Shaping a minibinder for a streptococcal DUF4304 protein

How can a small protein settle onto a surface that mixes charge, grease and bare backbone? This site on a DUF4304 domain-containing protein from Streptococcus presents lysines and arginines alongside acidic residues, aromatic rings and a pair of glycines in a strand. A binder has to cover the nonpolar parts while repaying the polar groups for the water they lose.

The target sequence is: MNKTEFKKIVGEILKSQVFAYENKYYTFENTDLKVFVGFQKSNFENSFYINYGFLIKGIYDGKLPPYKQGLEDFGGRFIYQDLDSYNLEKITSESLVASINSNIKMLIQPAFDDGLANYFELYPHFKFLCKKRVKEYLGF

The starting design, an 80-residue helical minibinder, is: MTFDEQLQAIIDQLDSPEIVDNFTDEVINEVRPLMKRIAGKPRPAEKDLAELFFFRAYNVTMLNMLDEFLRVVKERMAAQ

Folding the sequences together gives this model.
């Protein structure tokens, strides 16, 4: 699979899940938080990472800063078959679609559907790994 | 710059404002010894590499630093 085909498939799935596209990121938000999904080219091989990062609106009094990777309050990478990268030489369209849908359902949807308290119980490593400002805001 | 020097330079980034201002000492003190153990062995223990992989998967802010660290580790292993 080439880079253009990969980004097209991922982007079509994200758009079908009501993500907007802005400033090189696919975004989704409610009153409490906004998620940013973007691509990062691997330094190791012909692979991409798909990074998701959340901004918690309450930390910024509802006015979010311009986003780029590294500025998220918490986040991670989509997982493909126990790997944190998508090798363009090994993935298929079917396996890519299945992976993207699974990662949205497991890693993104619960933050919006169940709220942040339940999300951090589901993924307790984020309590430890999140930035100081998140710990202060949520009381960790 | 040697592989070991590259690895140490990346470990030293844990003292940078980008890391120190954003993460607690608890997080930094968990990651630093792990990176030092990996850097200190030509063929690092599989469990240490797996543990660093978990930190990378759940910490987007450190991703670039940890990706570069693992790239240098992989290149050093291949250069045996």

All structures and effects on binding here are a prediction model's presumably sensible guesses, and none is measured. Each variant is made from, and compared with, the best design so far, called the reference. Swaps are always in the binder.

Problem. Binder F23 rests against target K131, loop residue N59 grazes target G75 and L129, and N64 in helix 5 hydrogen-bonds to target Q40 and Q69. What does F23Y+N59Y+N64V do?

Solution. It is predicted to diminish binding, so the start remains the reference. The variant has no reliable placement on the target. Valine cannot make the side-chain hydrogen bonds of N64, a plausible cost, but the swaps cannot be judged separately here.

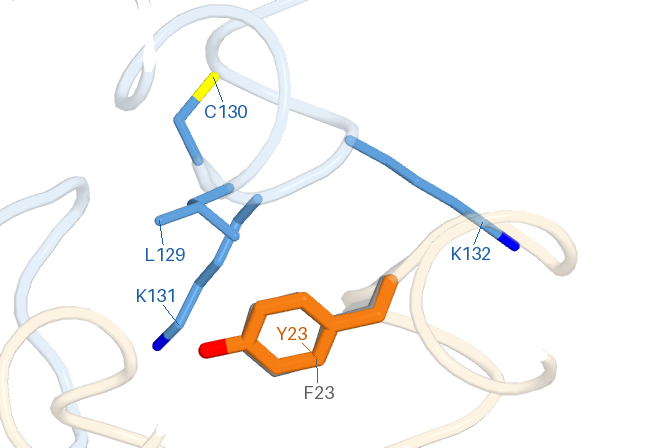
F23Y near target L129, C130, K131 and K132, with the old side chain gray, the new one orange and target residues blue. Only one of the repeated predictions is pictured each time, with dashes for its possible hydrogen bonds; some don't hold up in repeat predictions, and the text doesn't count them.

Problem. Binder N22 in helix 2 touches target K131 and hydrogen-bonds to target R133 and the K132 backbone. Binder F23 also meets K131, and D67 in helix 5 forms a salt bridge with target R77. How does N22W+F23L+D67L fare?

Solution. This variant is expected to be a weaker binder and is set aside. Its bound position is too uncertain to read contacts from. Replacing polar partners of the target's arginines with hydrophobic groups may contribute.

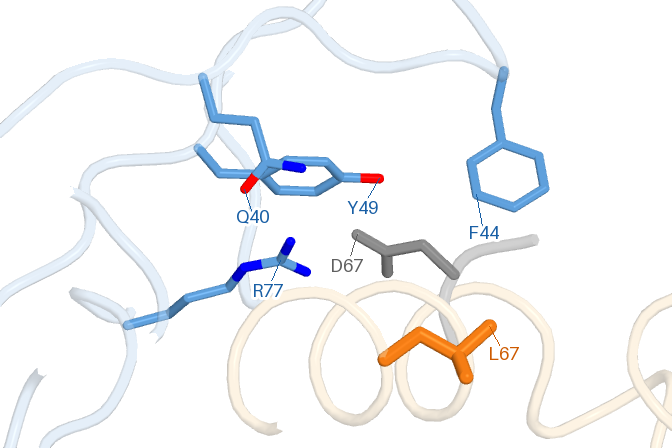
D67L, with the variant laid onto the earlier design's pose, near target Q40, F44, Y49 and R77.

Problem. Binder T24, in a loop, lies against target K135. What follows from T24D?

Solution. The modelled interaction gets stronger, and T24D enters the reference. The aspartate forms a salt bridge with K135 and touches target K132, while binder E26 gains contact with target F128. A negative charge probably suits this lysine-rich edge better than a neutral hydroxyl.

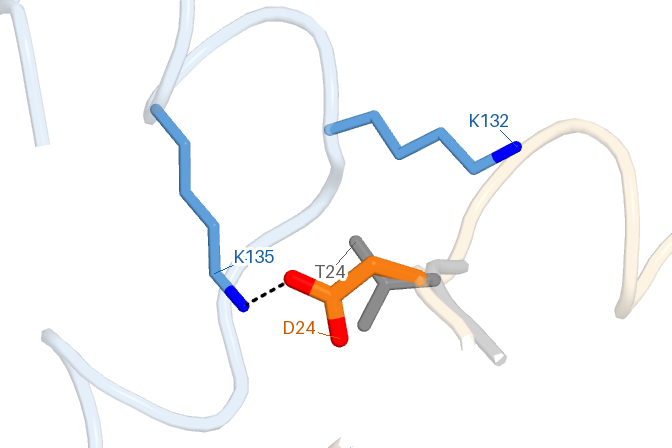
T24D beside target K132 and K135.

Problem. Binder F23 now contacts target C130 and K131. What does F23Y do alone?

Solution. Predicted binding is about the same, and F23 stays. Tyrosine keeps the K131 contact but not the one with C130. The added hydroxyl seems tolerated, which suggests that the first variant suffered from its other swaps or their combination.

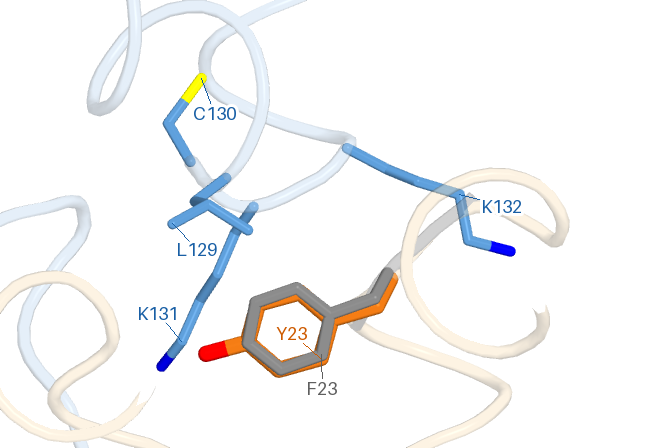
F23Y beside target L129, C130, K131 and K132.

Problem. In helix 4, binder F53 leans on target L83 and D84. How does F53K compare?

Solution. The modelled interaction hardly changes, and the reference stands. Lysine finds no lasting partner, despite the nearby acid. An opposite charge in the neighbourhood does not guarantee a salt bridge.

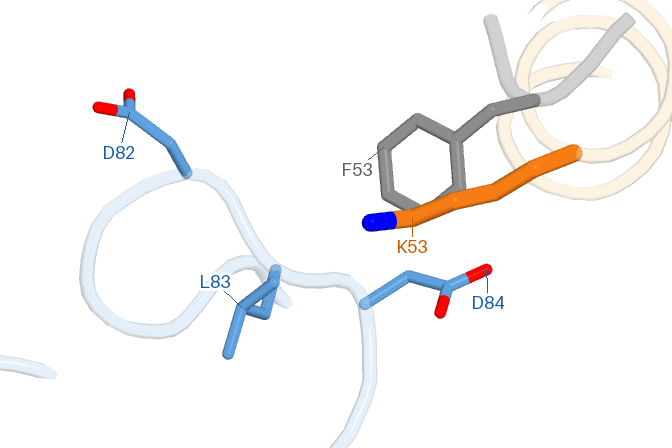
F53K near target D82, L83 and D84.

Problem. Binder N22 hydrogen-bonds to target R133 and the K132 backbone. In helix 5, binder L63 touches target R77, and R71 touches target F44. What comes of N22L+L63M+R71K?

Solution. The variant is expected to bind about as well and is not kept. L22 loses the R133 bond but retains the backbone bond, which needs no polar side chain. M63 lies on target G76 and R77, and K71 still meets F44, so these similar side chains apparently do similar jobs.

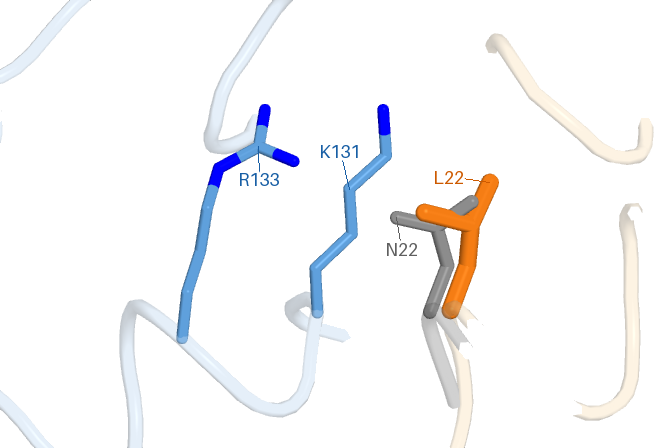
N22L beside target K131 and R133.

Problem. Binder F53 still lies on target L83 and D84. What about F53L, which keeps the position hydrophobic?

Solution. Predicted binding holds level, so F53 remains. Leucine makes no steady target contact, while binder T61 gains a hydrogen bond to target E72. Together with the lysine result, this suggests that the ring contributes little.

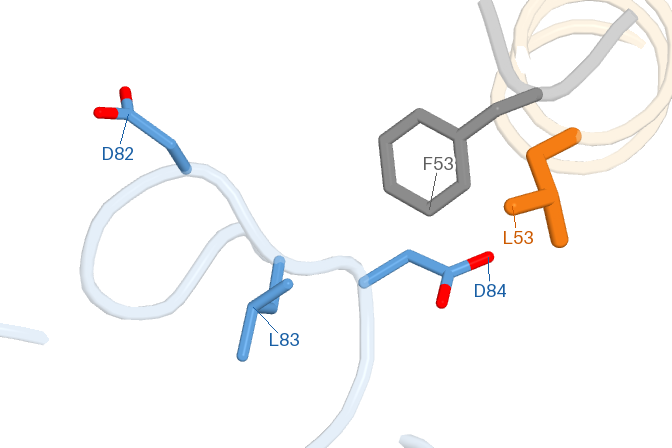
F53L near target D82, L83 and D84.

Problem. Binder N22 engages target K131, K132 and R133, F55 in helix 4 contacts target L129, and N59 brushes target G75. What is the effect of N22D+F55I+N59S?

Solution. No real change in binding is predicted, and the swaps are dropped. D22 keeps the backbone bond and forms salt bridges with K131 and R133, while I55 only skims L129 and S59 stays marginal. Lost packing may offset the charge pairing, or exposed salt bridges may be worth little here.

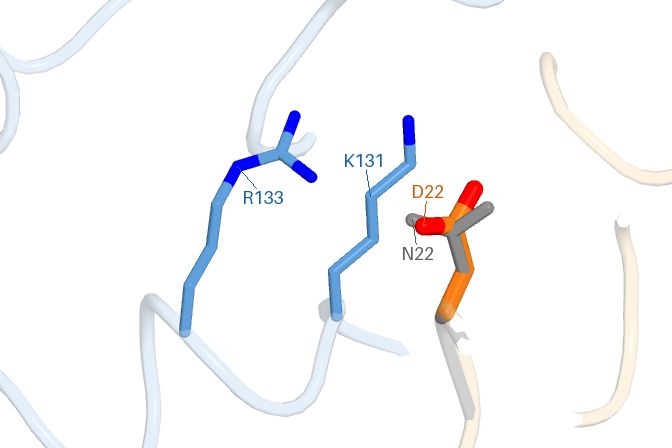
N22D with target K131 and R133.

Problem. Binder Y58, at the end of helix 4, makes only glancing contact with target G75, H125 and L129. What happens with Y58F?

Solution. The modelled interaction is much the same, leaving the reference as it is. Phenylalanine settles against target F126. The tyrosine hydroxyl evidently adds little.

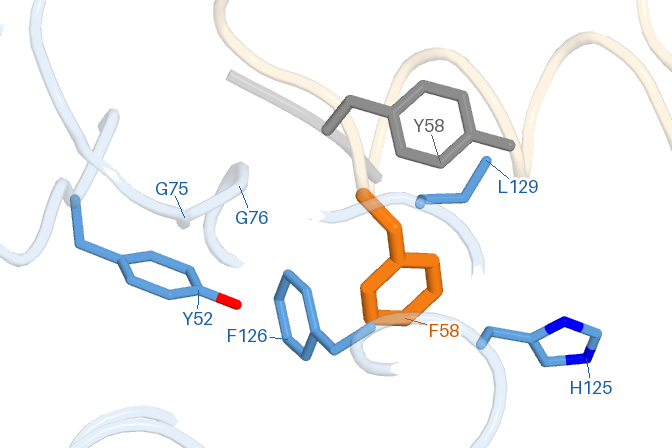
Y58F among target Y52, G75, G76, H125, F126 and L129.

Problem. Starting from the same loose contacts of binder Y58 with target G75, H125 and L129, what happens with Y58N?

Solution. The swap is predicted to boost binding and is carried forward. N58 sits against H125 and hydrogen-bonds to it. Binder F55 also gains contact with target F128, and T61 a hydrogen bond to target E72. A short amide seems to fit where neither ring offers a well-placed polar group.

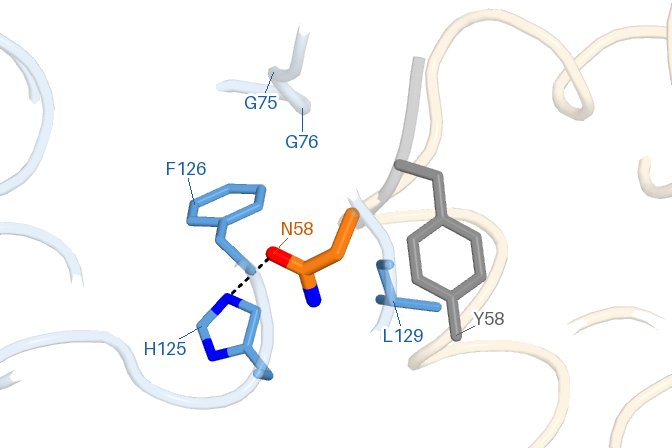
Y58N among target G75, G76, H125, F126 and L129.

Problem. Binder L63 lies along target R77. How does the smaller, more polar L63T do?

Solution. It is expected to bind comparably and is not adopted. Threonine still touches R77. Binder V60 and N64 gain hydrogen bonds, but binder A57 loses its backbone bond to R77, and F23 and F55 lose some packing. These changes may cancel.

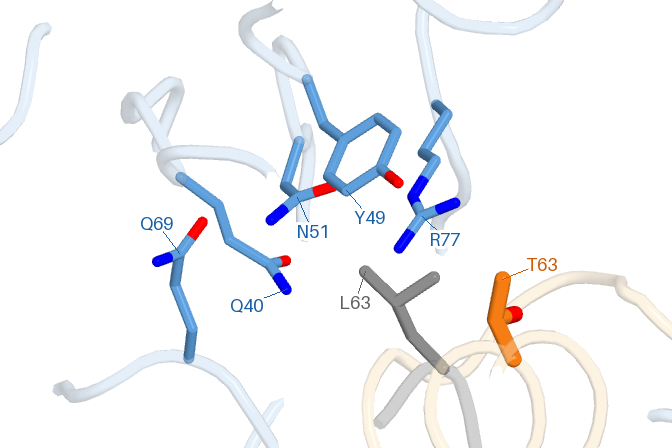
L63T near target Q40, Y49, N51, Q69 and R77.

Problem. Binder T61 in helix 5 hydrogen-bonds to target E72, K131 and the G70 backbone. F23 touches target C130 and K131, and R71 touches target F44. Where does F23M+T61R+R71L lead?

Solution. The modelled interaction gets weaker, and the reference holds. The binder shifts, and its V20 and N22 lose their hydrogen bonds to target K132, though new bonds form elsewhere. R61 keeps the G70 bond but not those to E72 and K131, M23 merely grazes target L129, and L71 still meets F44. Arginine may be too long for the threonine's polar niche, but its effect is not isolated.

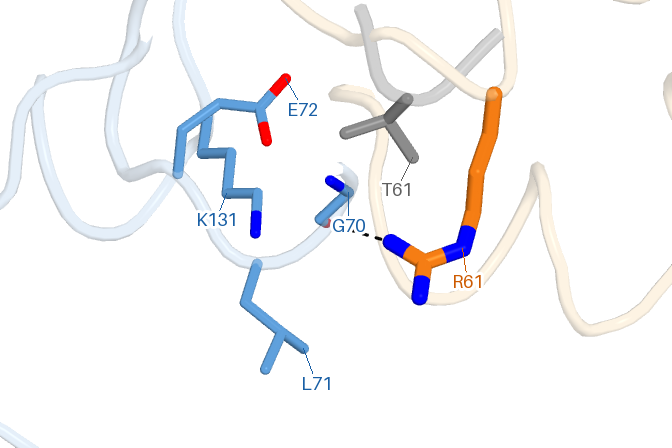
T61R beside target G70, L71, E72 and K131.

Problem. Binder F54 in helix 4 rests on target H125. What does F54A do?

Solution. Predicted binding barely moves, and F54 is retained. Alanine has no stable target contact. Binder N58 trades its H125 bond for bonds to the backbone of target G75 and F126, amid other gains and losses nearby. That rearrangement may compensate for the missing ring.

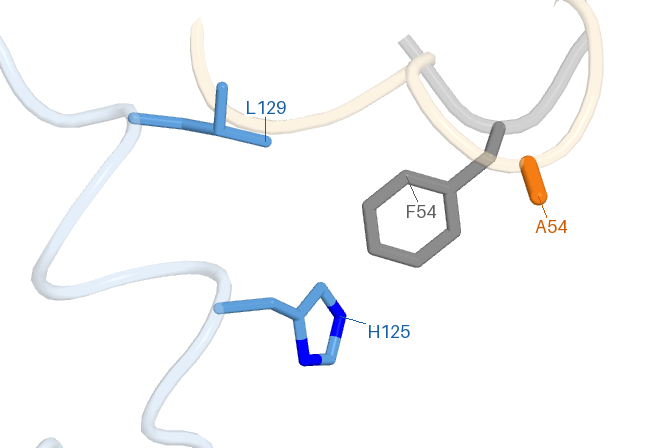
F54A near target H125 and L129.

Problem. Binder F23 contacts target C130 and K131, E30 in helix 3 contacts target F128, and L63 contacts target R77. How does F23D+E30M+L63A compare?

Solution. A weaker binder is expected, so nothing is carried over. D23 only brushes target L129, C130 and K132, M30 stays on F128, and A63 scarcely reaches R77. Binder D24, F55 and V60 also lose contacts, while F54 gains contact with L129. Losing the ring at position 23 may loosen the loop, although the cause could be shared.

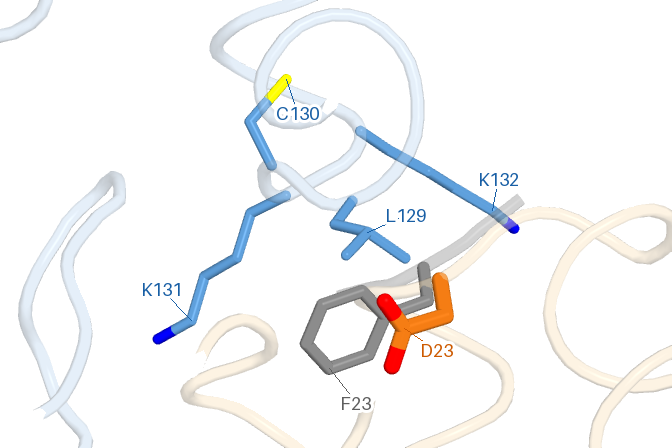
F23D beside target L129, C130, K131 and K132.

Problem. In the current reference, binder D67 touches target F44 and hydrogen-bonds to target Y49. What results from D67M?

Solution. It is predicted to diminish binding greatly, and D67 stays. Methionine lies against target D84 instead, and the binder shifts. Despite new bonds elsewhere, binder A57 loses its backbone bond to target R77 and N58 loses target H125. A short carboxylate near Y49 and R77 probably holds helix 5 in place, which also fits the earlier variant containing D67L.

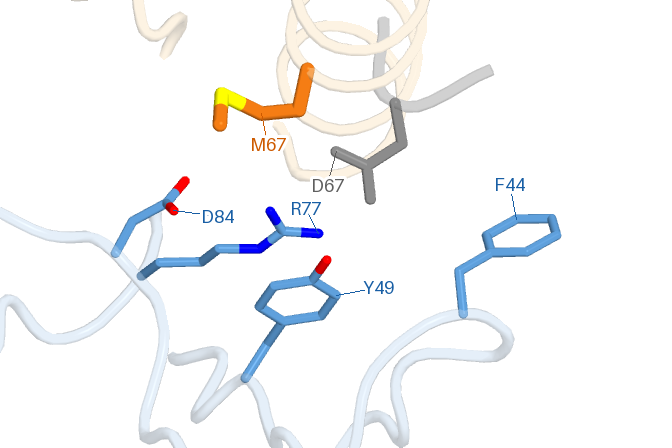
D67M with target F44, Y49, R77 and D84.

Problem. Binder V60, at the start of helix 5, covers target Q69, E72, G75 and G76. E30 meets target F128, and R71 meets target F44. What does E30H+V60P+R71H bring?

Solution. This is expected to be a stronger binder and becomes the reference. The histidines keep the contacts with F128 and F44. P60 retains its neighbours except Q69, and binder F55 loses F128. The contacts do not explain the gain, though histidine rings may suit aromatic partners, and proline is often comfortable at a helix start.

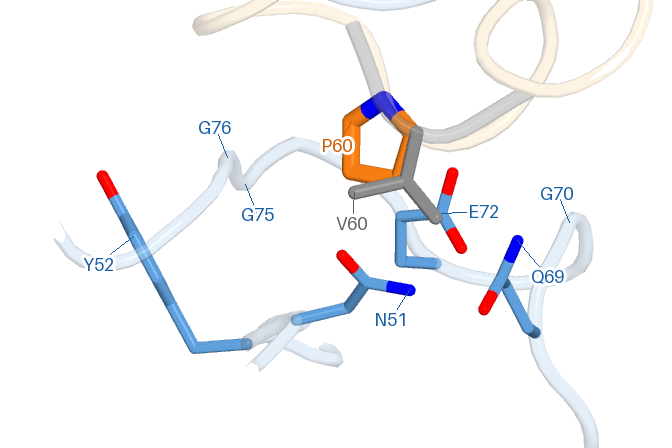
V60P among target N51, Q69, E72, G75 and G76.

Problem. Binder P60 now sits on target E72, G75 and G76, and L63 on target R77. What is the effect of P60V+L63A?

Solution. The pair is predicted to boost binding, and both swaps are kept. Valine regains target Q69 and adds target N51, A63 hardly reaches R77, and binder D67 gains packing against target Y49. Valine may fill this shallow patch better, or alanine may let the helix settle closer. The result suggests that proline is not essential to the previous gain, and that L63A alone does not explain the loss with F23D+E30M+L63A.

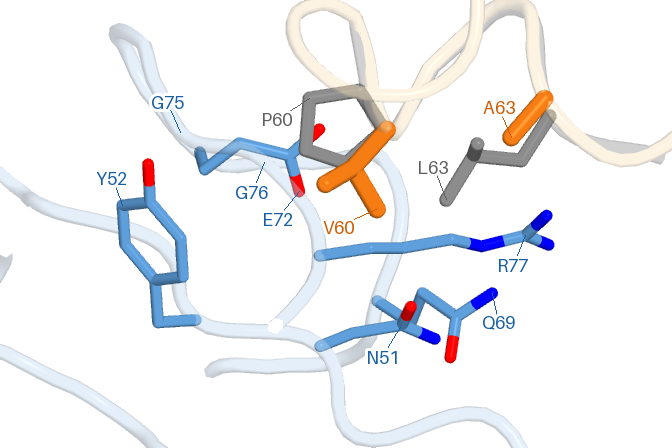
P60V+L63A near target N51, Q69, E72, G75, G76 and R77.

Problem. Binder F53 continues to touch target L83 and D84. How does the branched side chain of F53I fare?

Solution. The modelled interaction is essentially unchanged, and so is the reference. Isoleucine just grazes D84, which binder A57 now contacts. Once more, position 53 appears permissive.

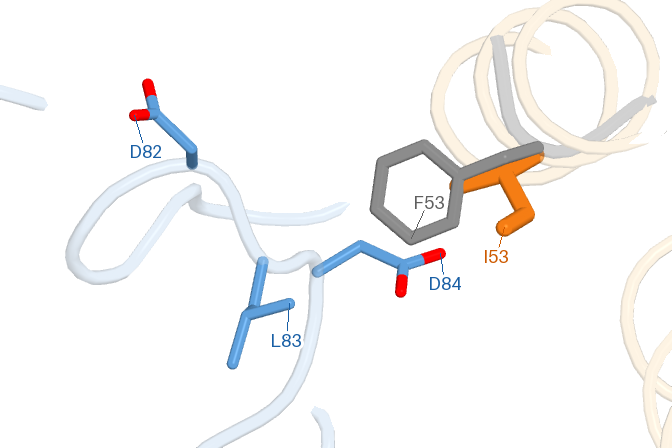
F53I near target D82, L83 and D84.

Problem. Binder A63 is only just in contact with target R77. What does A63D do?

Solution. Binding is predicted to stay about level, so alanine remains. D63 lies against R77 and forms a salt bridge with it, and binder R56 also comes against that arginine. The cost of dehydrating the acid, or the closeness of like charges, may offset the new pairing.

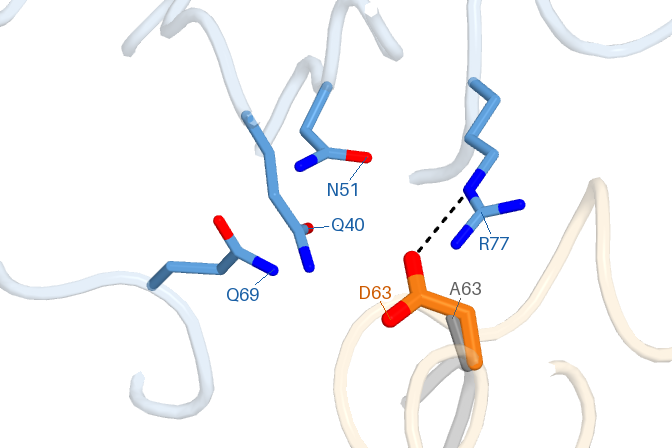
A63D near target Q40, N51, Q69 and R77.

The best design overall is the reference produced by P60V+L63A. It differs from the start by T24D+E30H+Y58N+L63A+R71H, has a confidently modelled interface, and is expected to be a much stronger binder than the start.

Its sequence is: MTFDEQLQAIIDQLDSPEIVDNFDDEVINHVRPLMKRIAGKPRPAEKDLAELFFFRANNVTMANMLDEFLHVVKERMAAQ

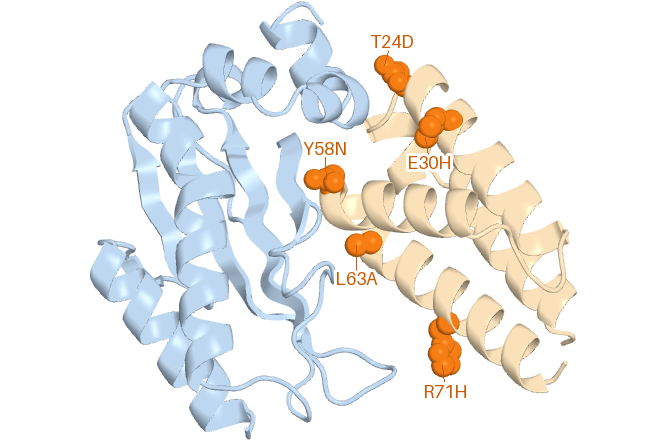
The whole final complex, with the target pale blue, the binder pale orange and side chains that differ from the start as orange spheres.

What, then, does this target want? The predictions favor short polar side chains in particular places: aspartate at binder position 67 near target Y49 and R77, aspartate at 24 facing target K135, and asparagine at 58 against target H125. Single swaps support each of these. Backbone hydrogen bonds complete the framework, from binder V20 and N22 to target K132 and from binder A57 to target R77.

With less certainty, because the evidence comes from combined swaps, the predictions favor an aromatic ring at binder position 23, valine at 60 over the target's glycines together with alanine at 63, hydrogen-bonding T61 and N64, and histidines at 30 and 71 against target F128 and F44. Binder positions 53 and 54 tolerate the changes tried, and variants adding salt bridges at 22 or 63 bring no predicted gain. Above all, the predictions argue against a hydrophobic replacement for binder D67, and more tentatively against combinations that remove the ring at 23 or the short polar side chains at 61 and 64.